# Designing an antibody against PaaI, swap by swap

The target is the bacterial aromatic compound degradation protein PaaI: MTDTAATEMIHGLVPLSVTLGITADAAGPDEVVLSLDWAESLTTGGGVLHGGIVMALADTSGAVCAFLNLPEGAGGTTTIESKTNFFAATRSGTVKAHSRPLHVGRRVIVVETEIRGDNGKLAAKTIQSQAVL

The starting antibody Fv, with its heavy (H:) and light (L:) chains each numbered sequentially: VH: EVQLVQSGAEVKKPGESLKISCKGSGYHFYAARIGWVRQMPGKGLEWMGLIFIYLSKTEYSPSFQGQVTISADKSITTAYLQWSSLKASDTAMYYCARAVGFLNFVLDSWGQGTLVTVSS VL: DIVMTQTPLSSPVTLGQPASISCRSSQSLEILNGGSALSWLQQRPGQPPRLLIYEASNRFSGVPDRFSGSGAGTDFTLKISRVEAEDVGVYYCMQDKVVPLTFGGGTKVEIK

Structure prediction before any mutation:
């Protein structure tokens, strides 16, 4: 179910999320849940959601999760690295990114994001490290 | 167009309380961090603190910690600056300003200012 | 706290001539992504401040191209290539690397 306040926040922080039609189901320091609908324009040409789109969804979700976990006094975050393992193709429906912090330090925040389709099956998993600026 | 509209000028006596407002308009209010800046008569700019709207999380300049309260009402897209007991030295122009984005506190929009005059 | 030092305090300029304002920070404003957390603001008489330049050299939307910023680390410059009547006012540099955010003392630009 779409969270209007969270979606407005995501769209304000990440203009790409507007372009891709990403919405937020939830956003807080403990969890960020974003949704993206399959669309033909987002595919590899064979009807499979492009791996780069999955990575963009995961990066957006994880970066926002890190931002919501900024320590006092910190101005922002930037990505040090992000790695995605792909387990299943998405050919229809909605994918959801579920992000949670794994480590919240003064200098580095590490976020885990699981990408799941409508059937609940894990389609991809991302670990990313965010520098605290 | 992003706009920050502040409440009108105030004339107060020492010891009185005051709450001034900064109403934002635009699609990005929840993503904003709203800061408050003081400008004493004839002087430069001083950063007082800010609030990250989505989390209602505040940070204060050490100089203003405990002297003012920064808050927001998300339902009406408004940030506030509040004194429990005004002093004559609080006479100043007060601006709100916002920052959006991941990298730093770039203040890209400014309110028109609220003149606060505190005299006995 | 990062101290911001501006020079000059006053810059009287003949209309149409260039103006240059210096800002120096007590600590490096370089951030981990390689940028500089330095903004330039303009405050015209009787008006609120407005953003001119962010991240040392990026012109904010709607700001005329006669305004340019340069510098890195601790040493920054705002230049106005041809001063116009509407450029009269006080200019501030501001660092936004660390809380508390801090401003330079201001430089008054005026037409002589």
């Amino acid at each position: 179910m779409t969270d209007t306040a969270a979606t407005e926040m995501i769209h304000g922080l990440v203009p790409l999320s507007v372009t891709l039609g990403i919405t937020a189901d939830a956003a807080g320091p403990d969890e960020v849940v974003l949704s993206l609908d399959w669309a033909e324009s987002l595919t590899t040409g064979g009807g499979v959601l492009h791996g780069g789109i999955v990575m963009a969804l995961a990066d957006t979700s994880g970066a926002v999760c890190a931002f919501l976990n900024l320590p006092e006094g910190a101005g922002g975050t930037t990505t040090i690295e992000s790695k995605t393992n792909f387990f299943a193709a998405t050919r229809s429906g909605t994918v959801k990114a579920h992000s949670r912090p794994l480590h919240v330090g003064r200098r580095v925040i590490v976020v885990e994001t699981e990408i799941r389709g409508d059937n609940g099956k894990l389609a991809a998993k991302t670990i990313q490290s965010q520098a605290v600026l | 167009e992003v706009q920050l509209v502040q409440s009108g000028a105030e004339v107060k006596k020492p010891g009185e309380s005051l709450k001034i407002s900064c109403k934002g308009s635009g699609y990005h209010f929840y993503a904003a961090r709203i800061g408050w800046v003081r400008q004493m008569p004839g002087k430069g700019l001083e950063w007082m603190g800010l609030i990250f709207i989505y989390l209602s999380k505040t940070e204060y300049s050490p100089s203003f910690q405990g002297q003012v309260t920064i808050s927001a009402d998300k339902s009406i897209t408004t940030a506030y600056l509040q004194w429990s007991s005004l002093k004559a030295s609080d006479t100043a122009m007060y601006y709100c300003a916002r920052a959006v984005g991941f990298l730093n506190f770039v203040l890209d929009s400014w309110g028109q200012g609220t003149l606060v005059t505190v005299s006995s | 706290d990062i101290v911001m030092t501006q020079t000059p305090l006053s810059s009287p300029v003949t209309l149409g001539q260039p103006a240059s304002i210096s800002c120096r920070s007590s600590q490096s404003l370089e951030i981990l992504n390689g940028g500089s957390a330095l903004s330039w603001l303009q405050q015209r008489p009787g008006q609120p401040p407005r953003l001119l330049i962010y991240e040392a050299s990026n012109r904010f939307s709607g700001v005329p191209d006669r305004f340019s910023g340069s510098g890195a680390g601790t040493d920054f410059t705002l230049k106005i290539s041809r001063v116009e009547a509407e450029d009269v006012g006080v200019y501030y540099c501001m660092q936004d690397k660390v809380v508390p955010l801090t401003f330079g003392g201001g430089t008054k630009v005026e037409i002589k």

All structures here are computed rather than measured, as is every verdict on whether a swap strengthens binding, weakens it or leaves it alone.

## 1. H:Tyr30Leu

The predicted effect is positive, and this mutant becomes the parent sequence. In CDR-H1, leucine rests against the target's helical Ala5, Glu8 and Met9, just as tyrosine does, so this patch seems not to need an aromatic ring. Elsewhere, L:Asn33 picks up target Leu133, but the contacts do not clearly explain the gain.

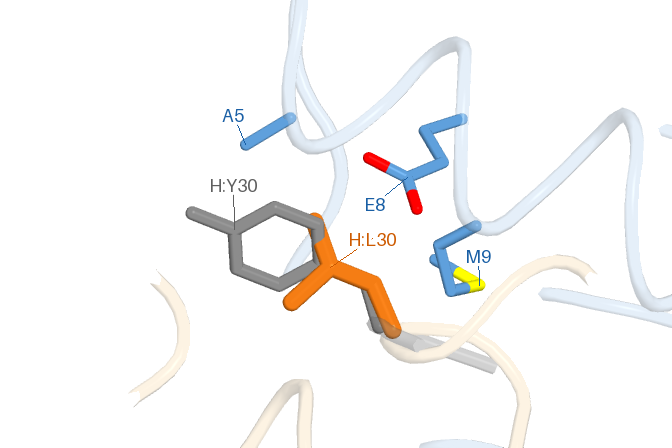
H:Tyr30Leu is shown with the old side chain in gray, the new one in orange, and target Ala5, Glu8 and Met9 in blue. Throughout, dashed lines are the polar contacts of just the one model drawn; the discussion ignores those that don't recur across predictions.

## 2. H:Phe102Lys

Predicted affinity falls sharply, so the swap is dropped. This CDR-H3 phenylalanine nestles among target Leu13, Val14, Ala63, Val64 and Phe67 and shares a backbone hydrogen bond with Thr77. Lysine gives all that up and only grazes nearby residues, probably because burying a charge in such a greasy pocket is costly.

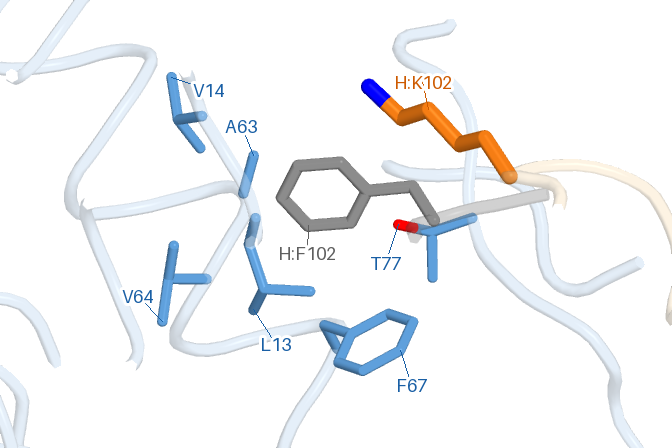
H:Phe102Lys is shown with target Leu13, Val14, Ala63, Val64, Phe67 and Thr77.

## 3. H:Glu59Asp

Computed binding is essentially unchanged, and the parent sequence stays. The CDR-H2 glutamate lies against target Glu72 and hydrogen-bonds to the Gly73 backbone. The shorter aspartate loses that bond and sits near Glu72's like charge, apparently at little cost.

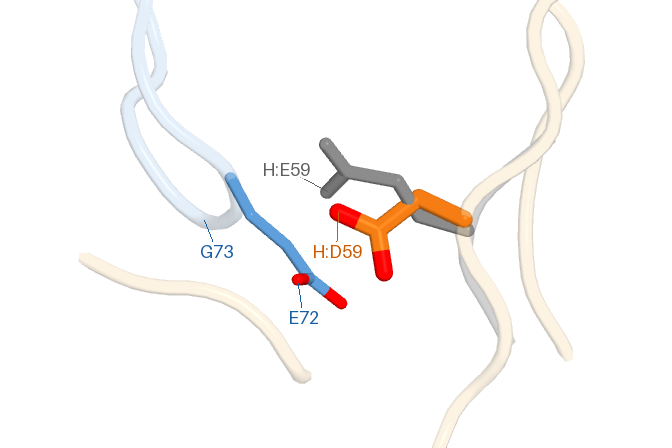
H:Glu59Asp appears beside target Glu72 and Gly73.

## 4. H:His28Ser + H:Phe102Leu

This pair brings a predicted loss and is not kept. Serine trades histidine's packing against target Glu8, His11 and Gly12 for a hydrogen bond to the Glu8 backbone. H:Leu102 bonds to the backbone of target Gly76 but no longer fills the pocket. Being hydrophobic may not be enough there, though either swap could be responsible.

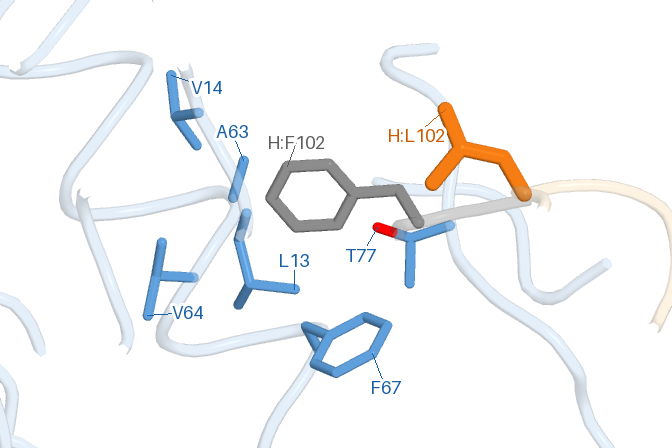
H:Phe102Leu is drawn with target Leu13, Val14, Ala63, Val64, Phe67 and Thr77.

## 5. H:His28Lys + L:Ile31Leu

Predicted affinity rises, and both swaps join the parent sequence. H:Lys28 keeps histidine's contacts with target Glu8, His11 and Gly12. In CDR-L1, L:Leu31 stays on target Leu133, which H:Asn104 now touches too. A positive charge near Glu8 could help, as could a better fit around Leu133, but the two cannot be separated.

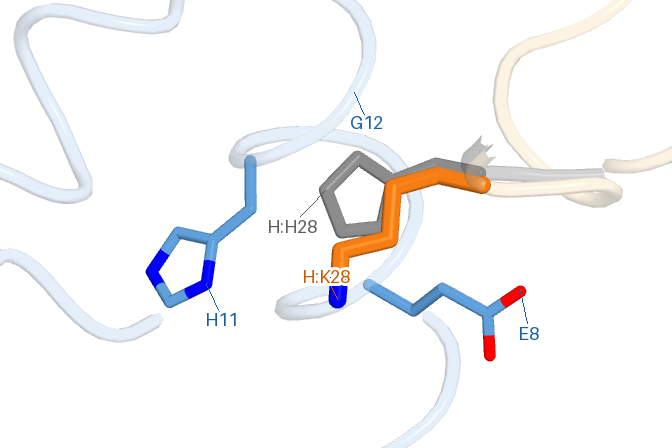
H:His28Lys is shown beside target Glu8, His11 and Gly12.

## 6. H:Tyr54Gly

A large predicted loss rules this swap out. The CDR-H2 tyrosine covers target Ala5, Ala6, Met9 and Ala27 and hydrogen-bonds to the Ala27 backbone. Glycine has no side chain to do either job, and the mutant cannot be placed reliably on the target.

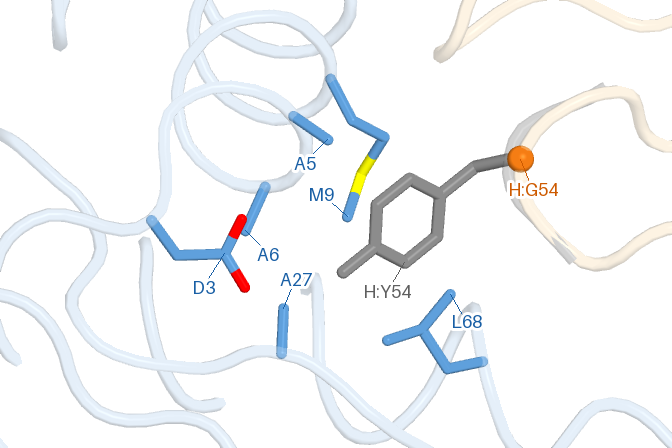
H:Tyr54Gly is overlaid on the parent's pose, with target Asp3, Ala5, Ala6, Met9, Ala27 and Leu68.

## 7. H:Glu59Asn + H:Phe102Gln

Computed binding goes down steeply, and neither swap is kept. H:Asn59 only brushes target Glu72 and Gly73. H:Gln102 hydrogen-bonds to the backbone of target Thr77 but loses the hydrophobic packing, while H:Arg33 stops packing against target Phe67 and Gly75. Since H:59 tolerates aspartate, the polar glutamine is the likelier cause.

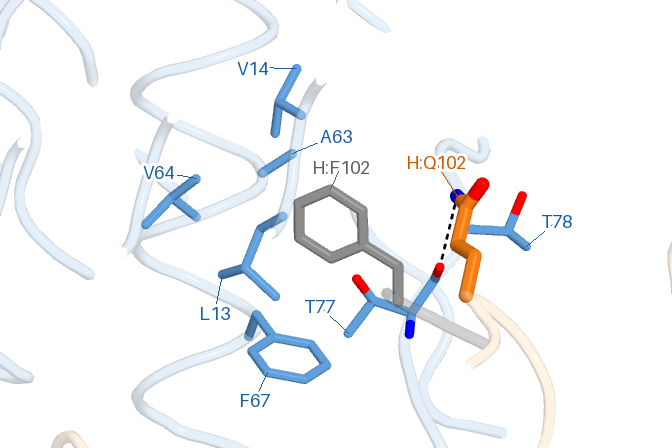
H:Phe102Gln appears with target Leu13, Val14, Ala63, Val64, Phe67, Thr77 and Thr78.

## 8. H:Phe102Met + L:Gly34Leu + L:Lys97Arg + L:Val99Ala

The result is a predicted gain, and all four swaps enter the parent sequence. Methionine, flexible and nonpolar, retains the bond to target Thr77 and the pocket contacts except Val14.

L:Leu34 reaches target Thr78, where glycine has no lasting contact. In CDR-L3, L:Arg97 hydrogen-bonds to the backbone of target Leu133, and the small L:Ala99 adds a backbone bond to target Gly73. H:Leu103 and L:Leu32 also settle against Leu133, although H:Asn104 lets go of target Gly75 and Gly76. No single swap can claim the credit.

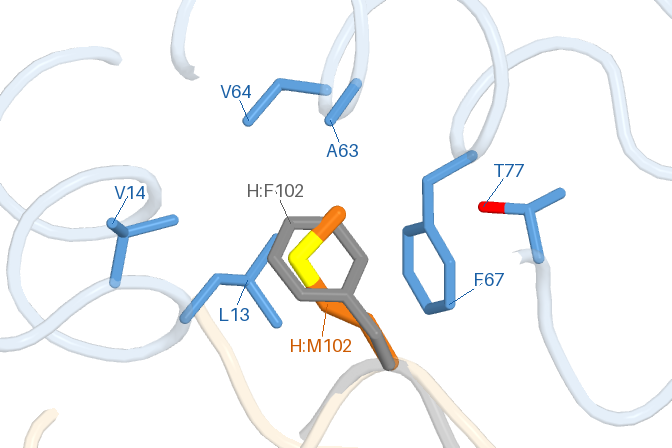
H:Phe102Met is shown with target Leu13, Val14, Ala63, Val64, Phe67 and Thr77.

## 9. H:Phe29Arg + H:Arg33Asn

The predicted effect is strongly negative, so the parent sequence stands. In its CDR-H1, the H:Phe29 backbone bonds to target Glu8, while H:Arg33 lies against target Phe67 and bonds to the Gly75 backbone. Asparagine is probably too short to do both of arginine's jobs, but the mutant has no trustworthy pose and either swap may contribute.

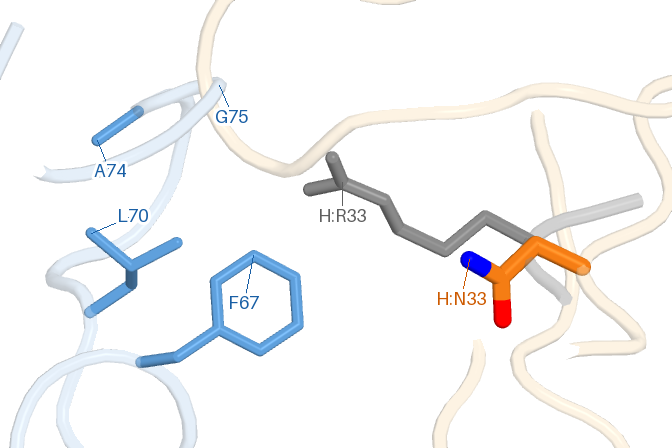
H:Arg33Asn is overlaid on the parent's pose, with target Phe67, Leu70, Ala74 and Gly75.

## 10. H:Leu30Tyr + H:Arg33Gln + H:Met102Asp + L:Ala99Tyr

Predicted affinity plunges, and the mutant is discarded. No dependable binding pose emerges. The swaps undo the favorable H:Leu30, remove the arginine spanning target Phe67 and Gly75, offer the hydrophobic pocket an acid, and add bulk where alanine meets target Gly73. Any of these could hurt.

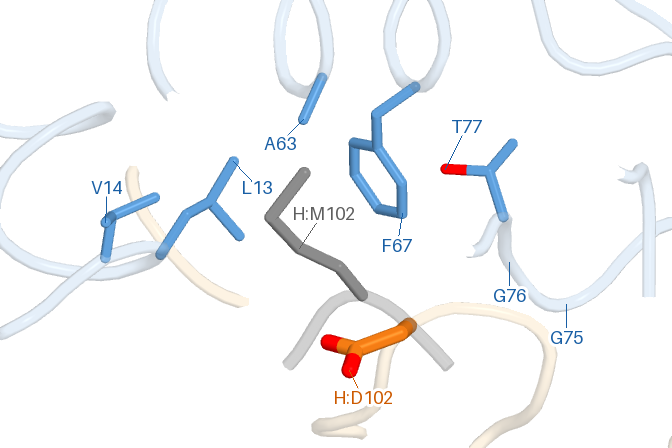
H:Met102Asp is overlaid on the parent's pose, with target Leu13, Val14, Ala63, Phe67 and Gly75 to Thr77.

## 11. L:Arg97Gly

The predicted effect is roughly neutral, and arginine stays. Its hydrogen bond to the backbone of target Leu133 disappears, while glycine makes a backbone bond with target Gly75. One may offset the other, or the arginine may simply contribute little.

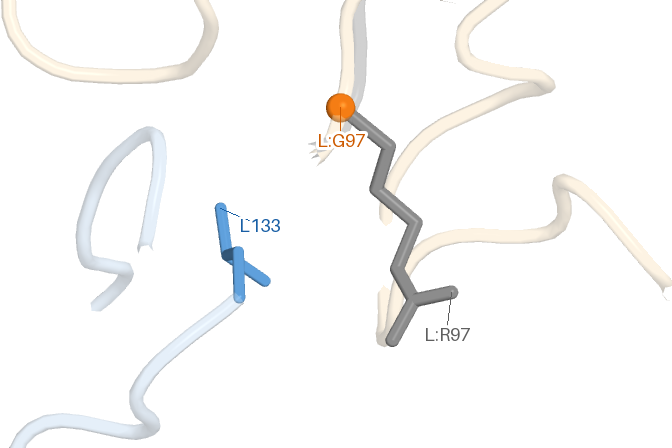
L:Arg97Gly is drawn beside target Leu133.

## 12. H:Tyr54Leu

Computed binding goes down sharply, so tyrosine remains. The mutant's placement is too uncertain to show what becomes of the contacts with target Ala5, Ala6, Met9 and Ala27. Leucine lacks both the broad ring and the hydrogen-bonding hydroxyl, which suggests that this site asks for more than a greasy side chain.

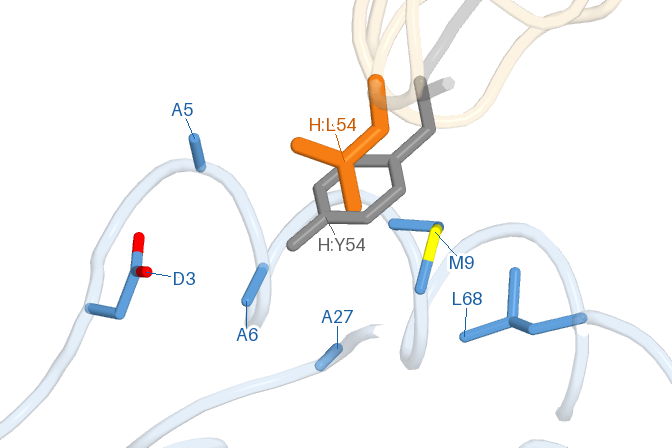
H:Tyr54Leu appears with target Asp3, Ala5, Ala6, Met9, Ala27 and Leu68.

## 13. H:Lys28Pro + H:Tyr54Leu + H:Lys57Arg + H:Leu103His

Together these give a predicted loss, and none is carried forward. H:Leu54 touches target Met9 and Leu68 but misses Ala5, Ala6 and Ala27. H:Pro28 still meets target Glu8 and Gly12, though the neighboring H:Phe29 and H:Leu30 lose their backbone bonds to Glu8.

H:Arg57 gains a hydrogen bond to the target backbone at Leu70, and H:His103 trades packing on Leu133 for bonds at Gly76 and Thr77. These may explain why the loss is milder than with H:Tyr54Leu alone.

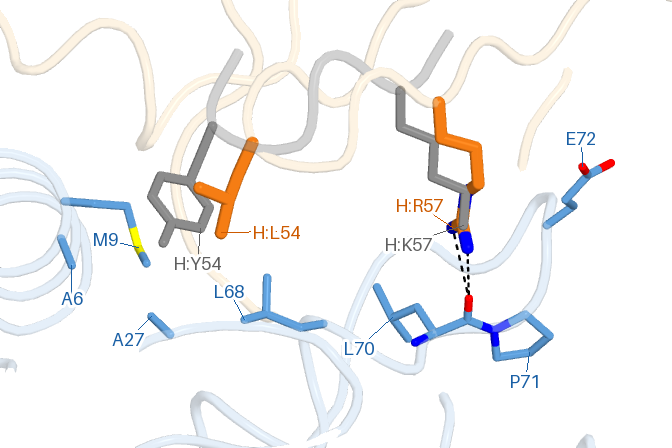
H:Tyr54Leu + H:Lys57Arg is shown with target Ala6, Met9, Ala27, Leu68 and Leu70 to Glu72.

## 14. H:Arg33His

This swap causes a large predicted loss and is set aside. Histidine only skims target Phe67 and loses the bond to the Gly75 backbone. H:Leu103 and H:Phe105 also slip off target Leu133 and Ala74, respectively. Arginine's long stem and hydrogen-bonding tip appear well suited to spanning the target's helix and adjoining loop.

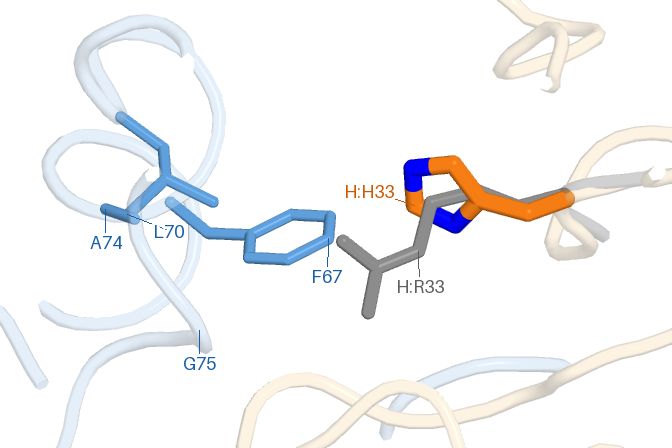
H:Arg33His is drawn with target Phe67, Leu70, Ala74 and Gly75.

## 15. H:Phe29His + L:Leu34Asp

Predicted affinity falls, leaving the parent sequence as it is. H:His29 preserves the bond to target Glu8, which comes from the binder's backbone. L:Asp34 loses leucine's contact with target Thr78, and H:Phe105 leaves target Ala74. The lost packing is a plausible cause, though replacing H:Phe29 might also unsettle CDR-H1.

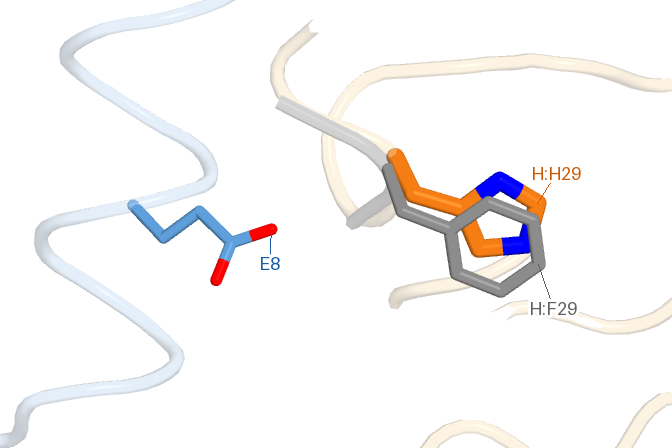
H:Phe29His appears beside target Glu8.

## 16. H:Met102Glu + H:Phe105Leu

The predicted effect is negative, and both swaps are dropped. Glutamate holds on to target Phe67 and the Thr77 backbone bond but loses Leu13, Ala63 and Val64, again suggesting that the pocket disfavors charge. The smaller H:Leu105 touches target Gly75 without also covering Ala74.

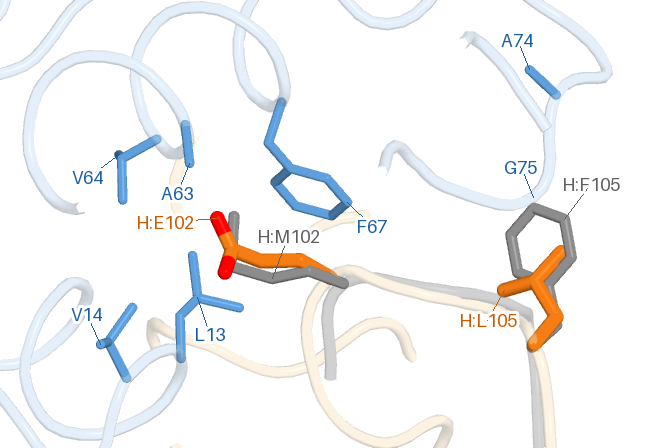
H:Met102Glu + H:Phe105Leu is shown with target Leu13, Val14, Ala63, Val64, Phe67, Ala74 and Gly75.

## 17. H:Ala31Ile + H:Leu103Lys + H:Phe105Leu + L:Leu31Trp

Computed binding goes far down, and the mutant is not kept. H:Ile31 meets the same target Met9, Gly12 and Leu13 as alanine, but the neighboring backbone bonds to Glu8 vanish, perhaps because the added bulk displaces CDR-H1. H:Lys103 loses firm contact with target Leu133, and H:Leu105 misses Ala74. L:Trp31 keeps target Leu133 and adds Arg107, evidently without rescuing the combination.

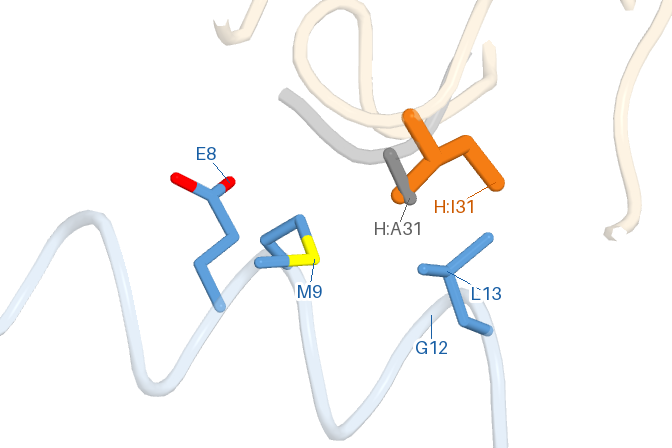
H:Ala31Ile is drawn with target Glu8, Met9, Gly12 and Leu13.

## What PaaI wants from a binder

The best design is mutant 8, with predicted binding far better than the start. It carries H:His28Lys + H:Tyr30Leu + H:Phe102Met + L:Ile31Leu + L:Gly34Leu + L:Lys97Arg + L:Val99Ala.

Its sequence is: VH: EVQLVQSGAEVKKPGESLKISCKGSGYKFLAARIGWVRQMPGKGLEWMGLIFIYLSKTEYSPSFQGQVTISADKSITTAYLQWSSLKASDTAMYYCARAVGMLNFVLDSWGQGTLVTVSS VL: DIVMTQTPLSSPVTLGQPASISCRSSQSLELLNLGSALSWLQQRPGQPPRLLIYEASNRFSGVPDRFSGSGAGTDFTLKISRVEAEDVGVYYCMQDRVAPLTFGGGTKVEIK

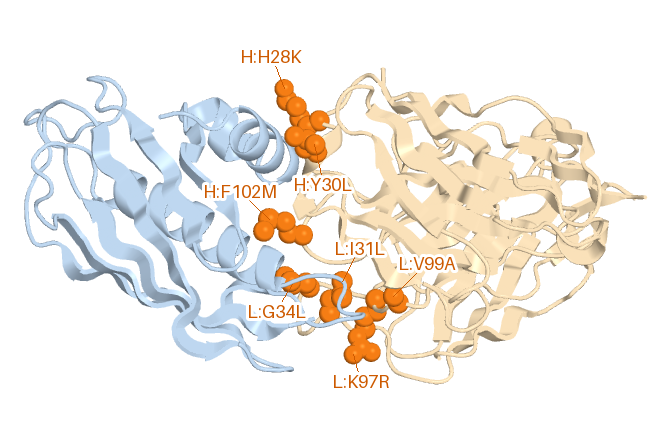
The final complex shows the target in pale blue and the binder in pale orange, with side chains that differ from the start as orange spheres.

The predictions favor three heavy-chain anchors. H:102 calls for phenylalanine or methionine in the pocket formed by target Leu13, Ala63, Val64 and Phe67. H:54 calls for tyrosine, covering target Ala5, Ala6 and Met9 while bonding to Ala27. H:33 calls for arginine, linking target Phe67 to the Gly75 backbone.

Around these anchors, the predictions prefer leucine to tyrosine at H:30. With less certainty, because the swaps come in groups, they favor lysine at H:28, small alanines at H:31 and L:99, phenylalanine at H:105, and leucines at H:103, L:31 and L:34 to cover target Leu133 and Thr78. H:59 and L:97 look more forgiving.

The changes to avoid, by these predictions, are charged or polar side chains at H:102, shorter replacements for H:Tyr54 or H:Arg33, and probably charges in place of the leucines at H:103 and L:34.